This site asks a binder to cover an exposed, greasy helical surface while also satisfying an aspartate in the same patch and coping with lysines and arginines around the rim. The target was the toxin component of a putative bacterial toxin-antitoxin system, and the binder was an antibody Fv.

Target sequence: MERIDIIGFLRNEKEDLKKKFGVISIGLFGSFAKGNQQHESDIDLLVELSEPSFDSLAGLQLHLEKKLGKSVDLVRKRKGLSDRFLKRIERDIQYA

Starting design: VH: QVQLVQSGAEVKKPGASVKVSCKASGYTFTNSWMHWVRQAPGQGLEWMGYIIEDDGETNYHQNFKDRVTMTRDTSISTAYMELSRLRSDDTAVYYCARQGISTRTQTIERPWGQGTTVTVSS VL: DIVMSQSPSSLSASVGDRVTITCKSSQSIYNSNTGINGLAWYQQKPGKSPKLLIYWASYRASGVPDRFSGSGSGTDFTLTISSLQPEDFATYYCQQSYRGYTFGQGTKLEIK

Structure prediction before any mutation:
Amino acid sequence: MERIDIIGFLRNEKEDLKKKFGVISIGLFGSFAKGNQQHESDIDLLVELSEPSFDSLAGLQLHLEKKLGKSVDLVRKRKGLSDRFLKRIERDIQYA
Amino acid sequence: QVQLVQSGAEVKKPGASVKVSCKASGYTFTNSWMHWVRQAPGQGLEWMGYIIEDDGETNYHQNFKDRVTMTRDTSISTAYMELSRLRSDDTAVYYCARQGISTRTQTIERPWGQGTTVTVSS
Amino acid sequence: DIVMSQSPSSLSASVGDRVTITCKSSQSIYNSNTGINGLAWYQQKPGKSPKLLIYWASYRASGVPDRFSGSGSGTDFTLTISSLQPEDFATYYCQQSYRGYTFGQGTKLEIK
Repeated sequence: MERIDIIGFLRNEKEDLKKKFGVISIGLFGSFAKGNQQHESDIDLLVELSEPSFDSLAGLQLHLEKKLGKSVDLVRKRKGLSDRFLKRIERDIQYA
Repeated sequence: QVQLVQSGAEVKKPGASVKVSCKASGYTFTNSWMHWVRQAPGQGLEWMGYIIEDDGETNYHQNFKDRVTMTRDTSISTAYMELSRLRSDDTAVYYCARQGISTRTQTIERPWGQGTTVTVSS
Repeated sequence: DIVMSQSPSSLSASVGDRVTITCKSSQSIYNSNTGINGLAWYQQKPGKSPKLLIYWASYRASGVPDRFSGSGSGTDFTLTISSLQPEDFATYYCQQSYRGYTFGQGTKLEIK
């Protein structure tokens, strides 16, 4: 499974993710975005939710893991994210 | 194996404060939320609030908003609930409950601490 | 707050019985955006902390026996124990998570 497969899936699902989970934006970063992922690598996603709740965030994560067949690490876009983290991923992040 | 271990029982006088700790061990959840719930003797469960462990954001029930403070220290995997201006009707067992996702089992997990008895009496 | 009303407040049953407990919310707790009913069921034995049985109305938590099942949507929810065992005598609580967090008053299940 490669970056293009993940991005293609997210783009095809975009309206459903917005409707069901309130996804405003979703971006792929980390090893899959760089193309240096290993077999055991998690899919790293940065998400912005319109009305974040535990149920919506958990529902989104479990839905994506089921559809992608791999572990998904969701990072919620929020005011607490460090500037260093944001700068680090900004080069390679690809939004669906 | 989920384990939440709370601090020991406390006896307090009216007007005092109590701070209960809840130490997590054995795992790390993604998107973990720590809830505090109390139960007065012979009564049902009463939700007090939560703290989101990642960013420290809190949400308190209006009945406790002016008296409760929830914090965490991520370096020791410990959450705290402090209740001030104690009254006799604050006598209860106080529970922490961690809300998270197990990626291993792809299920919601909600482990609870063993409870901390707080007795408020003059 | 969304009020959660359980019925009955208590009941007596025998080992092997099928038991149903209901929980009604004062307003719908179905999120039409996520398809999630924010409803959980807990079991609590005397002197012990609560244990999650069911989440999102019908999903069984890890390690919970399959004799426990949840159903319902919107405002009306049911916990069913298909064949009651000696260890199932406890107090059961529902909880909503749609707007804030509110517990029902509890249902005490006693041995007949």

All structures and binding outcomes here were computed, and none was measured. Numbering runs sequentially along each chain, not by an antibody scheme. Binder residues are marked heavy or light, and unmarked residues are the target's. Each round modified the best design so far, the incumbent.

## Round 1: light 33 and 97

The swaps were light asparagine 33 to tryptophan and light serine 97 to arginine. The asparagine had rested on Lys20, and the serine had hydrogen-bonded to Asp55. Predicted affinity was sharply down. The variant could not be placed reliably, so its contacts were unknown; either bulky replacement may have crowded the interface.

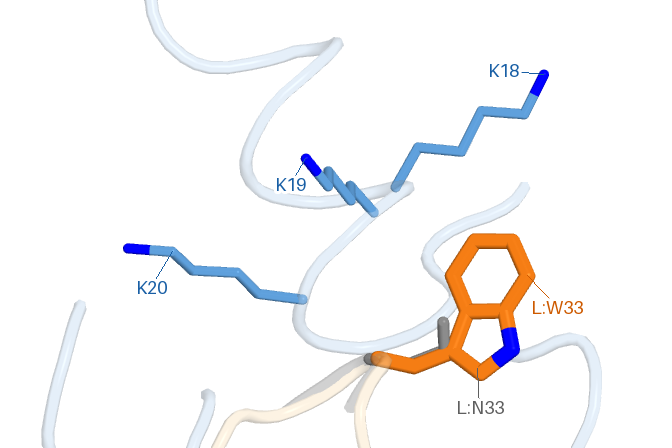
Light asparagine 33 to tryptophan, overlaid on the earlier pose near Lys18, Lys19 and Lys20, with the old side chain gray, the new orange and target residues blue. The close-ups each come from a single predicted structure, whose polar contacts are dashed; the text goes by what most predictions agree on, which may be fewer bonds.

## Round 2: light 34 and 36

Light threonine 34 to glutamine came with light isoleucine 36 to tryptophan. The threonine had touched Phe21 and Ser56 and shared a backbone hydrogen bond with Lys20, while the isoleucine lay against Asp55. The pair was modelled as affinity-neutral and dropped. The glutamine bonded to Ser56 and the Lys20 backbone, and the tryptophan still met Asp55, so both probably did much the same jobs as before.

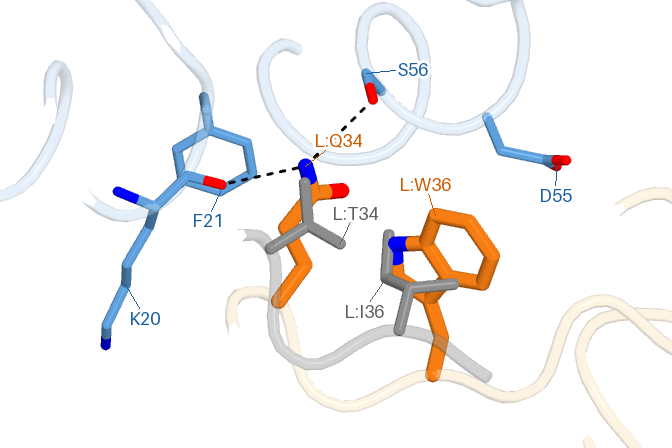
Light threonine 34 to glutamine and isoleucine 36 to tryptophan, with Lys20, Phe21, Asp55 and Ser56.

## Round 3: heavy 31 and 101

Next came heavy asparagine 31 to glutamate and heavy isoleucine 101 to leucine. The asparagine had touched Leu57, and the isoleucine Ala58 and Gln61. With both introduced, predicted binding held steady and the incumbent stayed. The leucine added Leu62, heavy Gln106 engaged Leu62 and Glu65, and light Asn33 bonded to the Lys19 backbone. The glutamate only grazed Phe54 and Leu57.

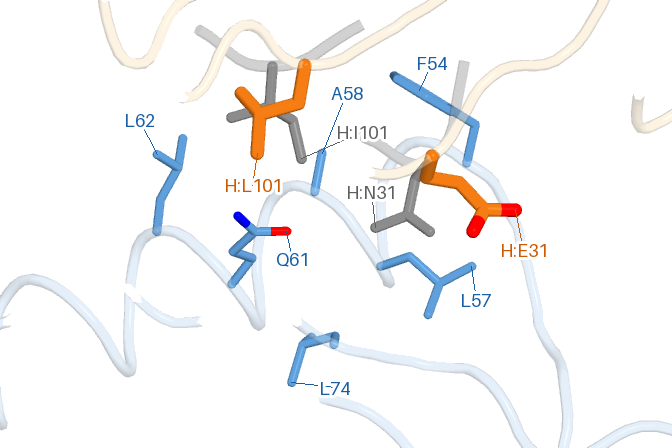
Heavy asparagine 31 to glutamate and isoleucine 101 to leucine, with Leu57, Ala58, Gln61 and Leu62.

## Round 4: heavy 101

Heavy isoleucine 101 to leucine, at the contact with Ala58 and Gln61, was tried alone. Computed affinity was flat, and the swap was not kept. The leucine and heavy Gln106 both reached Leu62, but that extra packing was apparently not enough in this background.

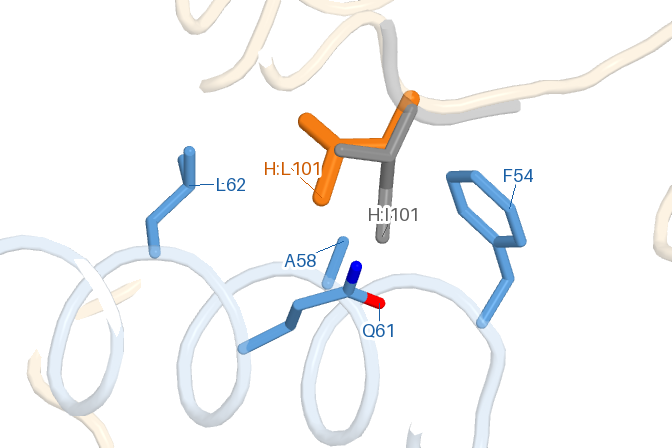
Heavy isoleucine 101 to leucine beside Phe54, Ala58, Gln61 and Leu62.

## Round 5: light 34 and 97

Light threonine 34 to serine and light serine 97 to phenylalanine altered, respectively, the residue beside Lys20, Phe21 and Ser56 and a hydrogen-bond partner of Asp55. The pair was predicted to be strongly affinity-reducing. No trustworthy pose emerged. As in round 1, a large residue had replaced the hydroxyl serving Asp55, a plausible cause that neither round isolated.

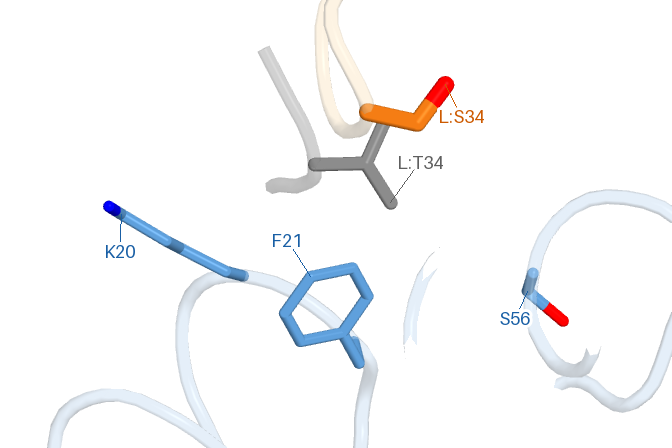
Light threonine 34 to serine near Lys20, Phe21 and Ser56.

## Round 6: heavy 57 and 100

The swaps were heavy glutamate 57 to arginine and heavy glycine 100 to phenylalanine. The glutamate had no consistent contact, and the glycine only brushed Phe54. When they went in, predicted binding improved, making this the incumbent.

Heavy Trp33 gained packing on Leu57, but the phenylalanine still only brushed Phe54, and the arginine sat near the similarly charged Arg76. The new side chains' own contacts did not explain the gain; an indirect effect on loop shape was possible.

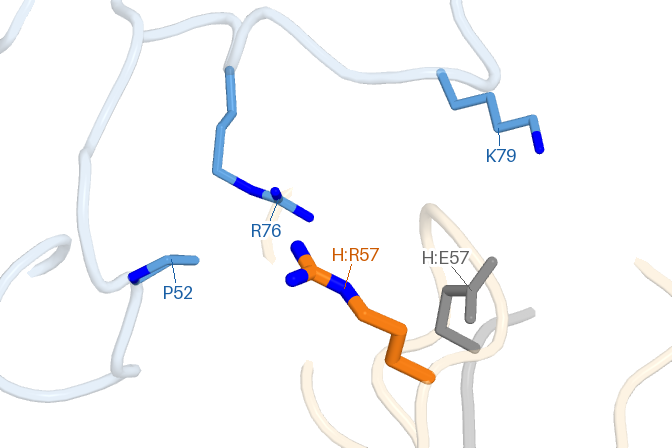
Heavy glutamate 57 to arginine with Pro52, Arg76 and Lys79.

## Round 7: heavy 100 and 106

Heavy phenylalanine 100 to serine accompanied heavy glutamine 106 to leucine. The phenylalanine had skimmed Phe54, and the glutamine Leu62, Glu65 and Ser71. Expected affinity was down. The leucine settled on Leu62 and the serine still skimmed Phe54, but heavy Ile108 lost Ala58, suggesting that the loop had shifted.

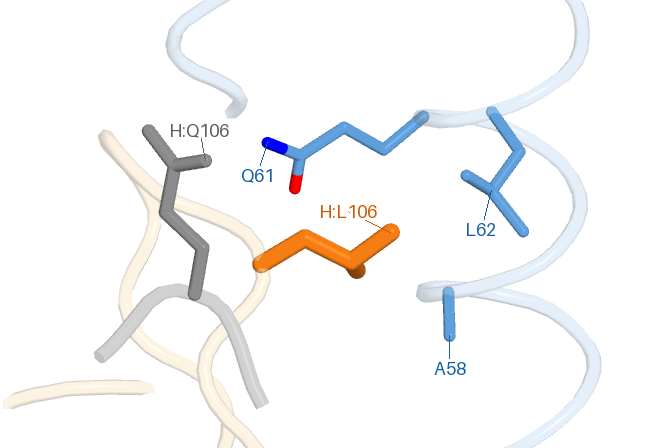
Heavy glutamine 106 to leucine near Ala58, Gln61 and Leu62, with the old binder overlaid on the new pose.

## Round 8: heavy 101 and 106

Heavy isoleucine 101 to leucine returned with heavy glutamine 106 to glycine. The isoleucine had contacted Phe54, Ala58 and Gln61, while the glutamine grazed Leu62, Glu65 and Ser71. The pair was modelled as affinity-enhancing and carried forward.

The leucine exchanged Phe54 for Leu62, which the glycine hardly reached. Light Asn33 picked up Lys20, and heavy Ile108 lost Ala58. Since leucine alone had been neutral, the gain probably depended on the glycine, perhaps through added room or flexibility, or on the round 6 background.

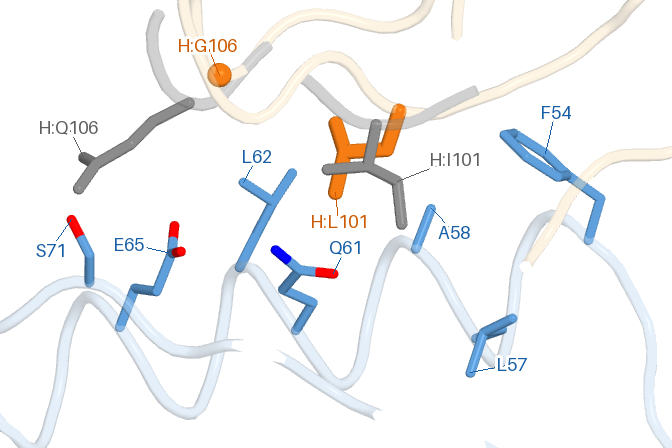
Heavy isoleucine 101 to leucine and glutamine 106 to glycine, with Ala58, Gln61, Leu62 and Glu65.

## Round 9: heavy 31 and light 36

Heavy asparagine 31 to valine was paired with light isoleucine 36 to tyrosine. The asparagine had touched Leu57 and bonded to the Leu74 backbone; the isoleucine had rested on Asp55. With these in the incumbent, predicted binding declined steeply. The valine kept Leu57, but its side chain could not hydrogen-bond, and the tyrosine left Asp55 for faint contact with Gly59 and Leu62. Either loss could have mattered.

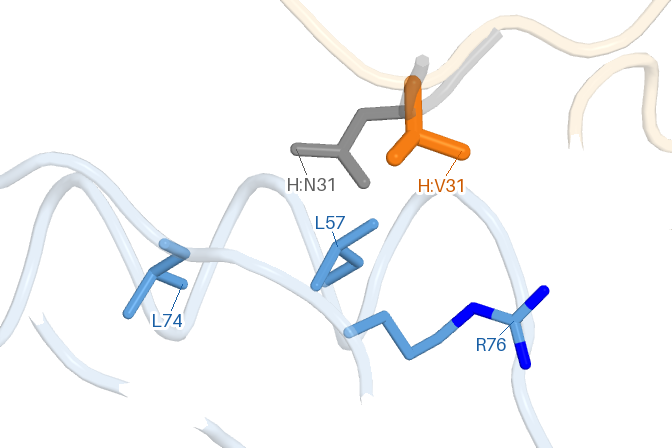
Heavy asparagine 31 to valine beside Leu57, Leu74 and Arg76.

## Round 10: heavy 101 and light 101

The swaps were heavy leucine 101 to glutamine and light tyrosine 101 to serine. The leucine had covered Ala58, Gln61 and Leu62, and the tyrosine just reached Phe54. Computed affinity was far down. The glutamine retained only Ala58 and the serine had no stable contact, although heavy Asp54 gained a salt bridge to Arg78. A polar amide probably suited this helical face poorly, but losing the tyrosine may also have hurt.

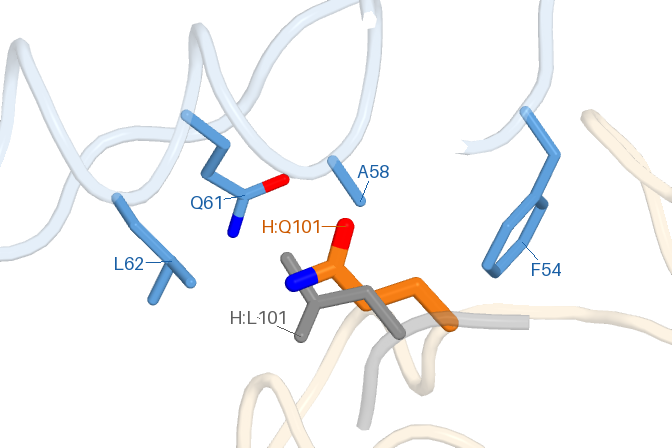
Heavy leucine 101 to glutamine with Phe54, Ala58, Gln61 and Leu62.

## Round 11: heavy 33 and 57

Heavy tryptophan 33 to asparagine came with heavy arginine 57 to tryptophan. The original tryptophan had spanned Ser53, Phe54 and Leu57, and the arginine lay on Pro52 near Arg76. The prediction was strongly affinity-reducing.

The asparagine scarcely met Phe54, and the new tryptophan found no lasting partner. Heavy Asp54 lost Arg78, heavy Asp55 moved its salt bridge from Arg76 to Arg78, and heavy Thr30 bonded to Asp73. Removing the broad aromatic cover may have unsettled this whole side.

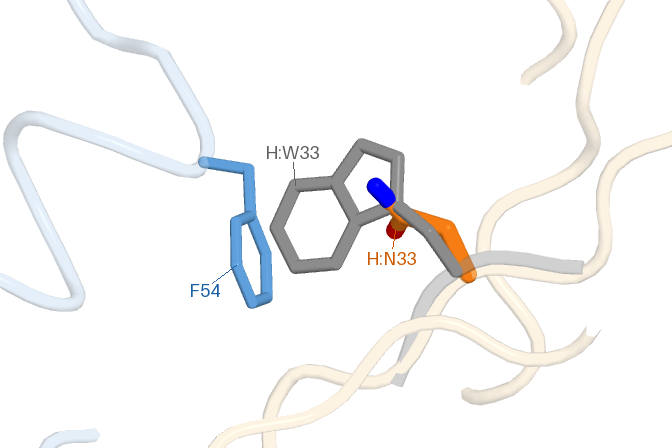
Heavy tryptophan 33 to asparagine beside Phe54, with the old binder overlaid on the new pose.

## Round 12: heavy 100 and light 36

Heavy phenylalanine 100 to methionine and light isoleucine 36 to asparagine changed a glancing contact with Phe54 and a firmer one with Asp55, respectively. Once they were introduced, modelled binding fell sharply. The methionine still only grazed Phe54, while the asparagine lost contact. The cost may have come from that lost packing or from a structural role of the phenylalanine.

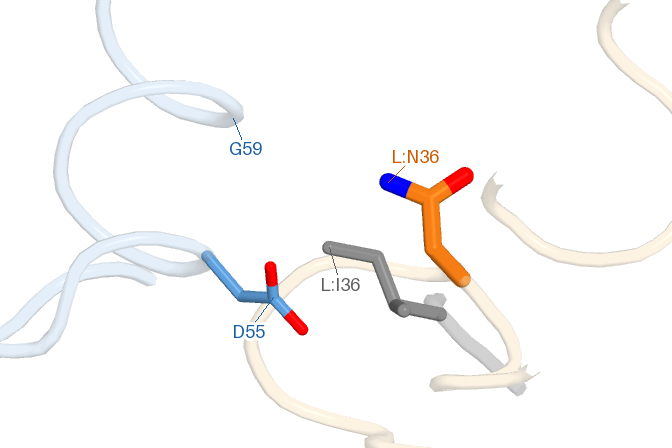
Light isoleucine 36 to asparagine near Asp55 and Gly59.

## Round 13: light 34

The sole swap was light threonine 34 to asparagine; by now the threonine touched only Phe21. Predicted affinity was up, and the variant became the incumbent.

The asparagine lay against Lys20 and Phe21 and hydrogen-bonded to the Lys20 backbone. Light Trp56 gained Gly59, while light Asn33 lost Lys20 and light Ile36 lost Asp55. The short amide probably anchored the loop well. Glutamine had bonded similarly in round 2 without a gain, so length or context seemed to matter too.

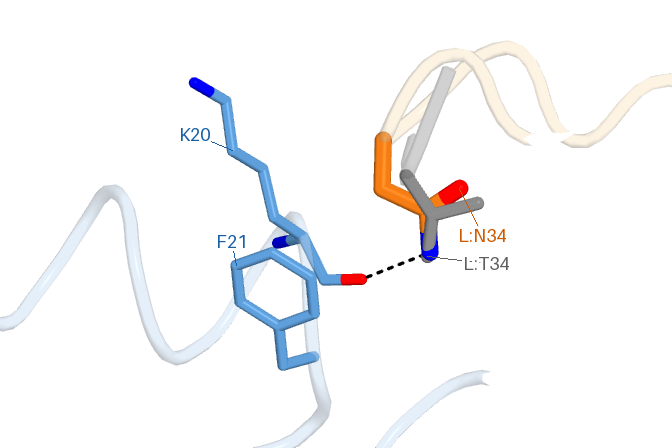
Light threonine 34 to asparagine with Lys20 and Phe21.

## Round 14: heavy 101 and light 34

Heavy leucine 101 to isoleucine and light asparagine 34 to threonine restored two starting residues. The leucine had covered Ala58, Gln61 and Leu62, and the asparagine Lys20 and Phe21. The pair was computed to be strongly affinity-reducing. The isoleucine traded Leu62 for Phe54, the threonine kept only Phe21, and the neighboring light-chain contacts reverted. Undoing round 13 likely explained at least part of the drop.

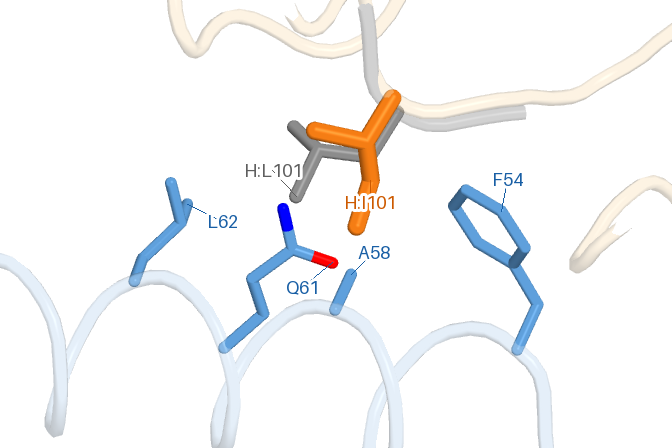
Heavy leucine 101 to isoleucine beside Phe54, Ala58, Gln61 and Leu62.

## Round 15: heavy 55 and 106

Heavy aspartate 55 to tyrosine accompanied heavy glycine 106 to glutamate. The aspartate had formed a salt bridge with Arg76 and touched Arg78; the glycine had brushed Leu62. With both in place, expected binding declined greatly. The tyrosine kept only Arg78, the glutamate approached Glu65, and light Asn34 lost its hydrogen bond. Removing an attraction while adding a repulsion was the likely problem.

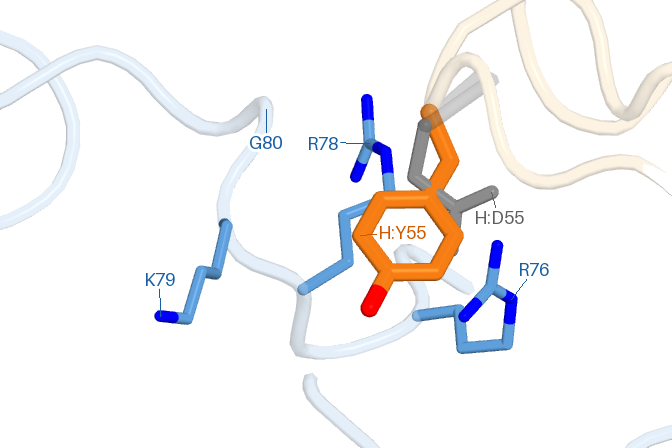
Heavy aspartate 55 to tyrosine with Arg76, Arg78, Lys79 and Gly80.

## Round 16: heavy 99 and light 33

Heavy glutamine 99 to methionine and light asparagine 33 to tyrosine replaced residues resting on Phe54 and Lys19, respectively. Modelled affinity was flat, so the incumbent stayed. Each replacement kept the same partner, suggesting that neither contact required an amide.

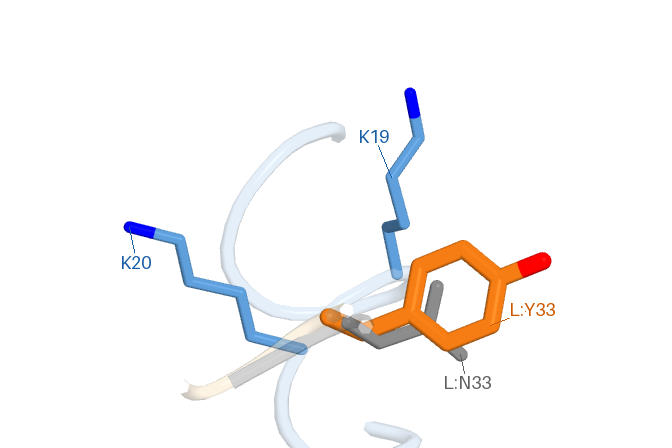
Light asparagine 33 to tyrosine near Lys19 and Lys20.

## Round 17: light 33 and 34

Light asparagine 33 to tyrosine was combined with light asparagine 34 to aspartate. The first asparagine had touched Lys19, and the second Lys20 and Phe21. The pair was predicted to be strongly affinity-reducing.

The tyrosine kept Lys19, but the aspartate held only Phe21, and light Trp56 lost Gly59. Because the tyrosine had been tolerated in round 16, the aspartate was the likelier cause: unlike an amide, a carboxylate cannot donate a hydrogen bond to a backbone carbonyl.

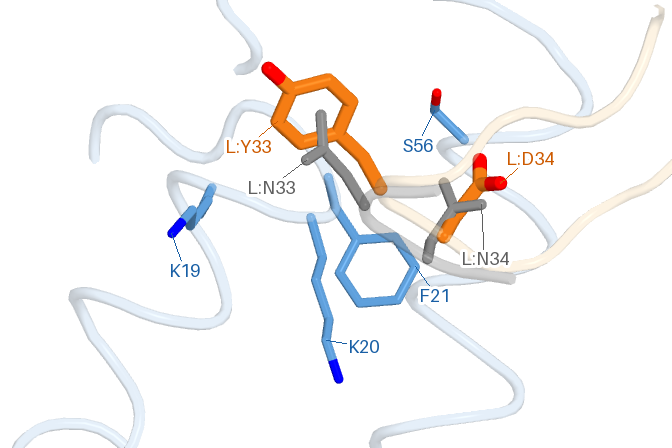
Light asparagine 33 to tyrosine and asparagine 34 to aspartate, with Lys19, Lys20, Phe21 and Ser56.

## What the predictions favored

The best design came from round 13 and was predicted to bind far better than the start, with a confidently modelled interface. Its changes were heavy Arg57, Phe100, Leu101 and Gly106, plus light Asn34.

Final design: VH: QVQLVQSGAEVKKPGASVKVSCKASGYTFTNSWMHWVRQAPGQGLEWMGYIIEDDGRTNYHQNFKDRVTMTRDTSISTAYMELSRLRSDDTAVYYCARQFLSTRTGTIERPWGQGTTVTVSS VL: DIVMSQSPSSLSASVGDRVTITCKSSQSIYNSNNGINGLAWYQQKPGKSPKLLIYWASYRASGVPDRFSGSGSGTDFTLTISSLQPEDFATYYCQQSYRGYTFGQGTKLEIK

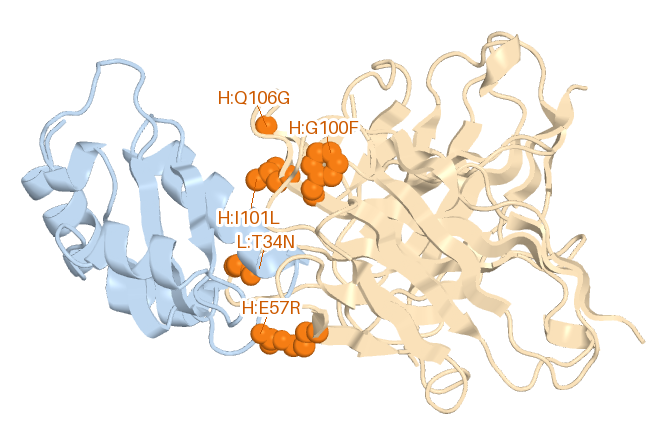
The whole final complex, with the target pale blue, the binder pale orange and side chains that differ from the start as orange spheres.

The predictions favored hydrophobic cover along the target helix: a broad aromatic at heavy 33 over Ser53, Phe54 and Leu57, and leucine at heavy 101 over Ala58, Gln61 and Leu62. Heavy Gln99 and heavy Ile108 added packing on Phe54, and light Trp56 covered Ala58, Gly59 and Leu62.

Around that patch, they favored well-matched polar partners. Light Trp56 and a small hydroxyl at light 97 bonded to the target's Asp55, and an acid at heavy 55 paired with Arg76. Short amides at heavy 31 and light 34 bonded to the backbones of Leu74 and Lys20, respectively. Only light Asn34 earned its gain alone, so the other preferences were less certain.

The predictions argued against bulk at light 97, smaller or polar replacements for heavy Trp33 and heavy Leu101, and acids at light 34 or heavy 106. Replacing heavy Phe100, or putting tyrosine or asparagine at light 36, also looked risky, though each of these warnings came from paired swaps.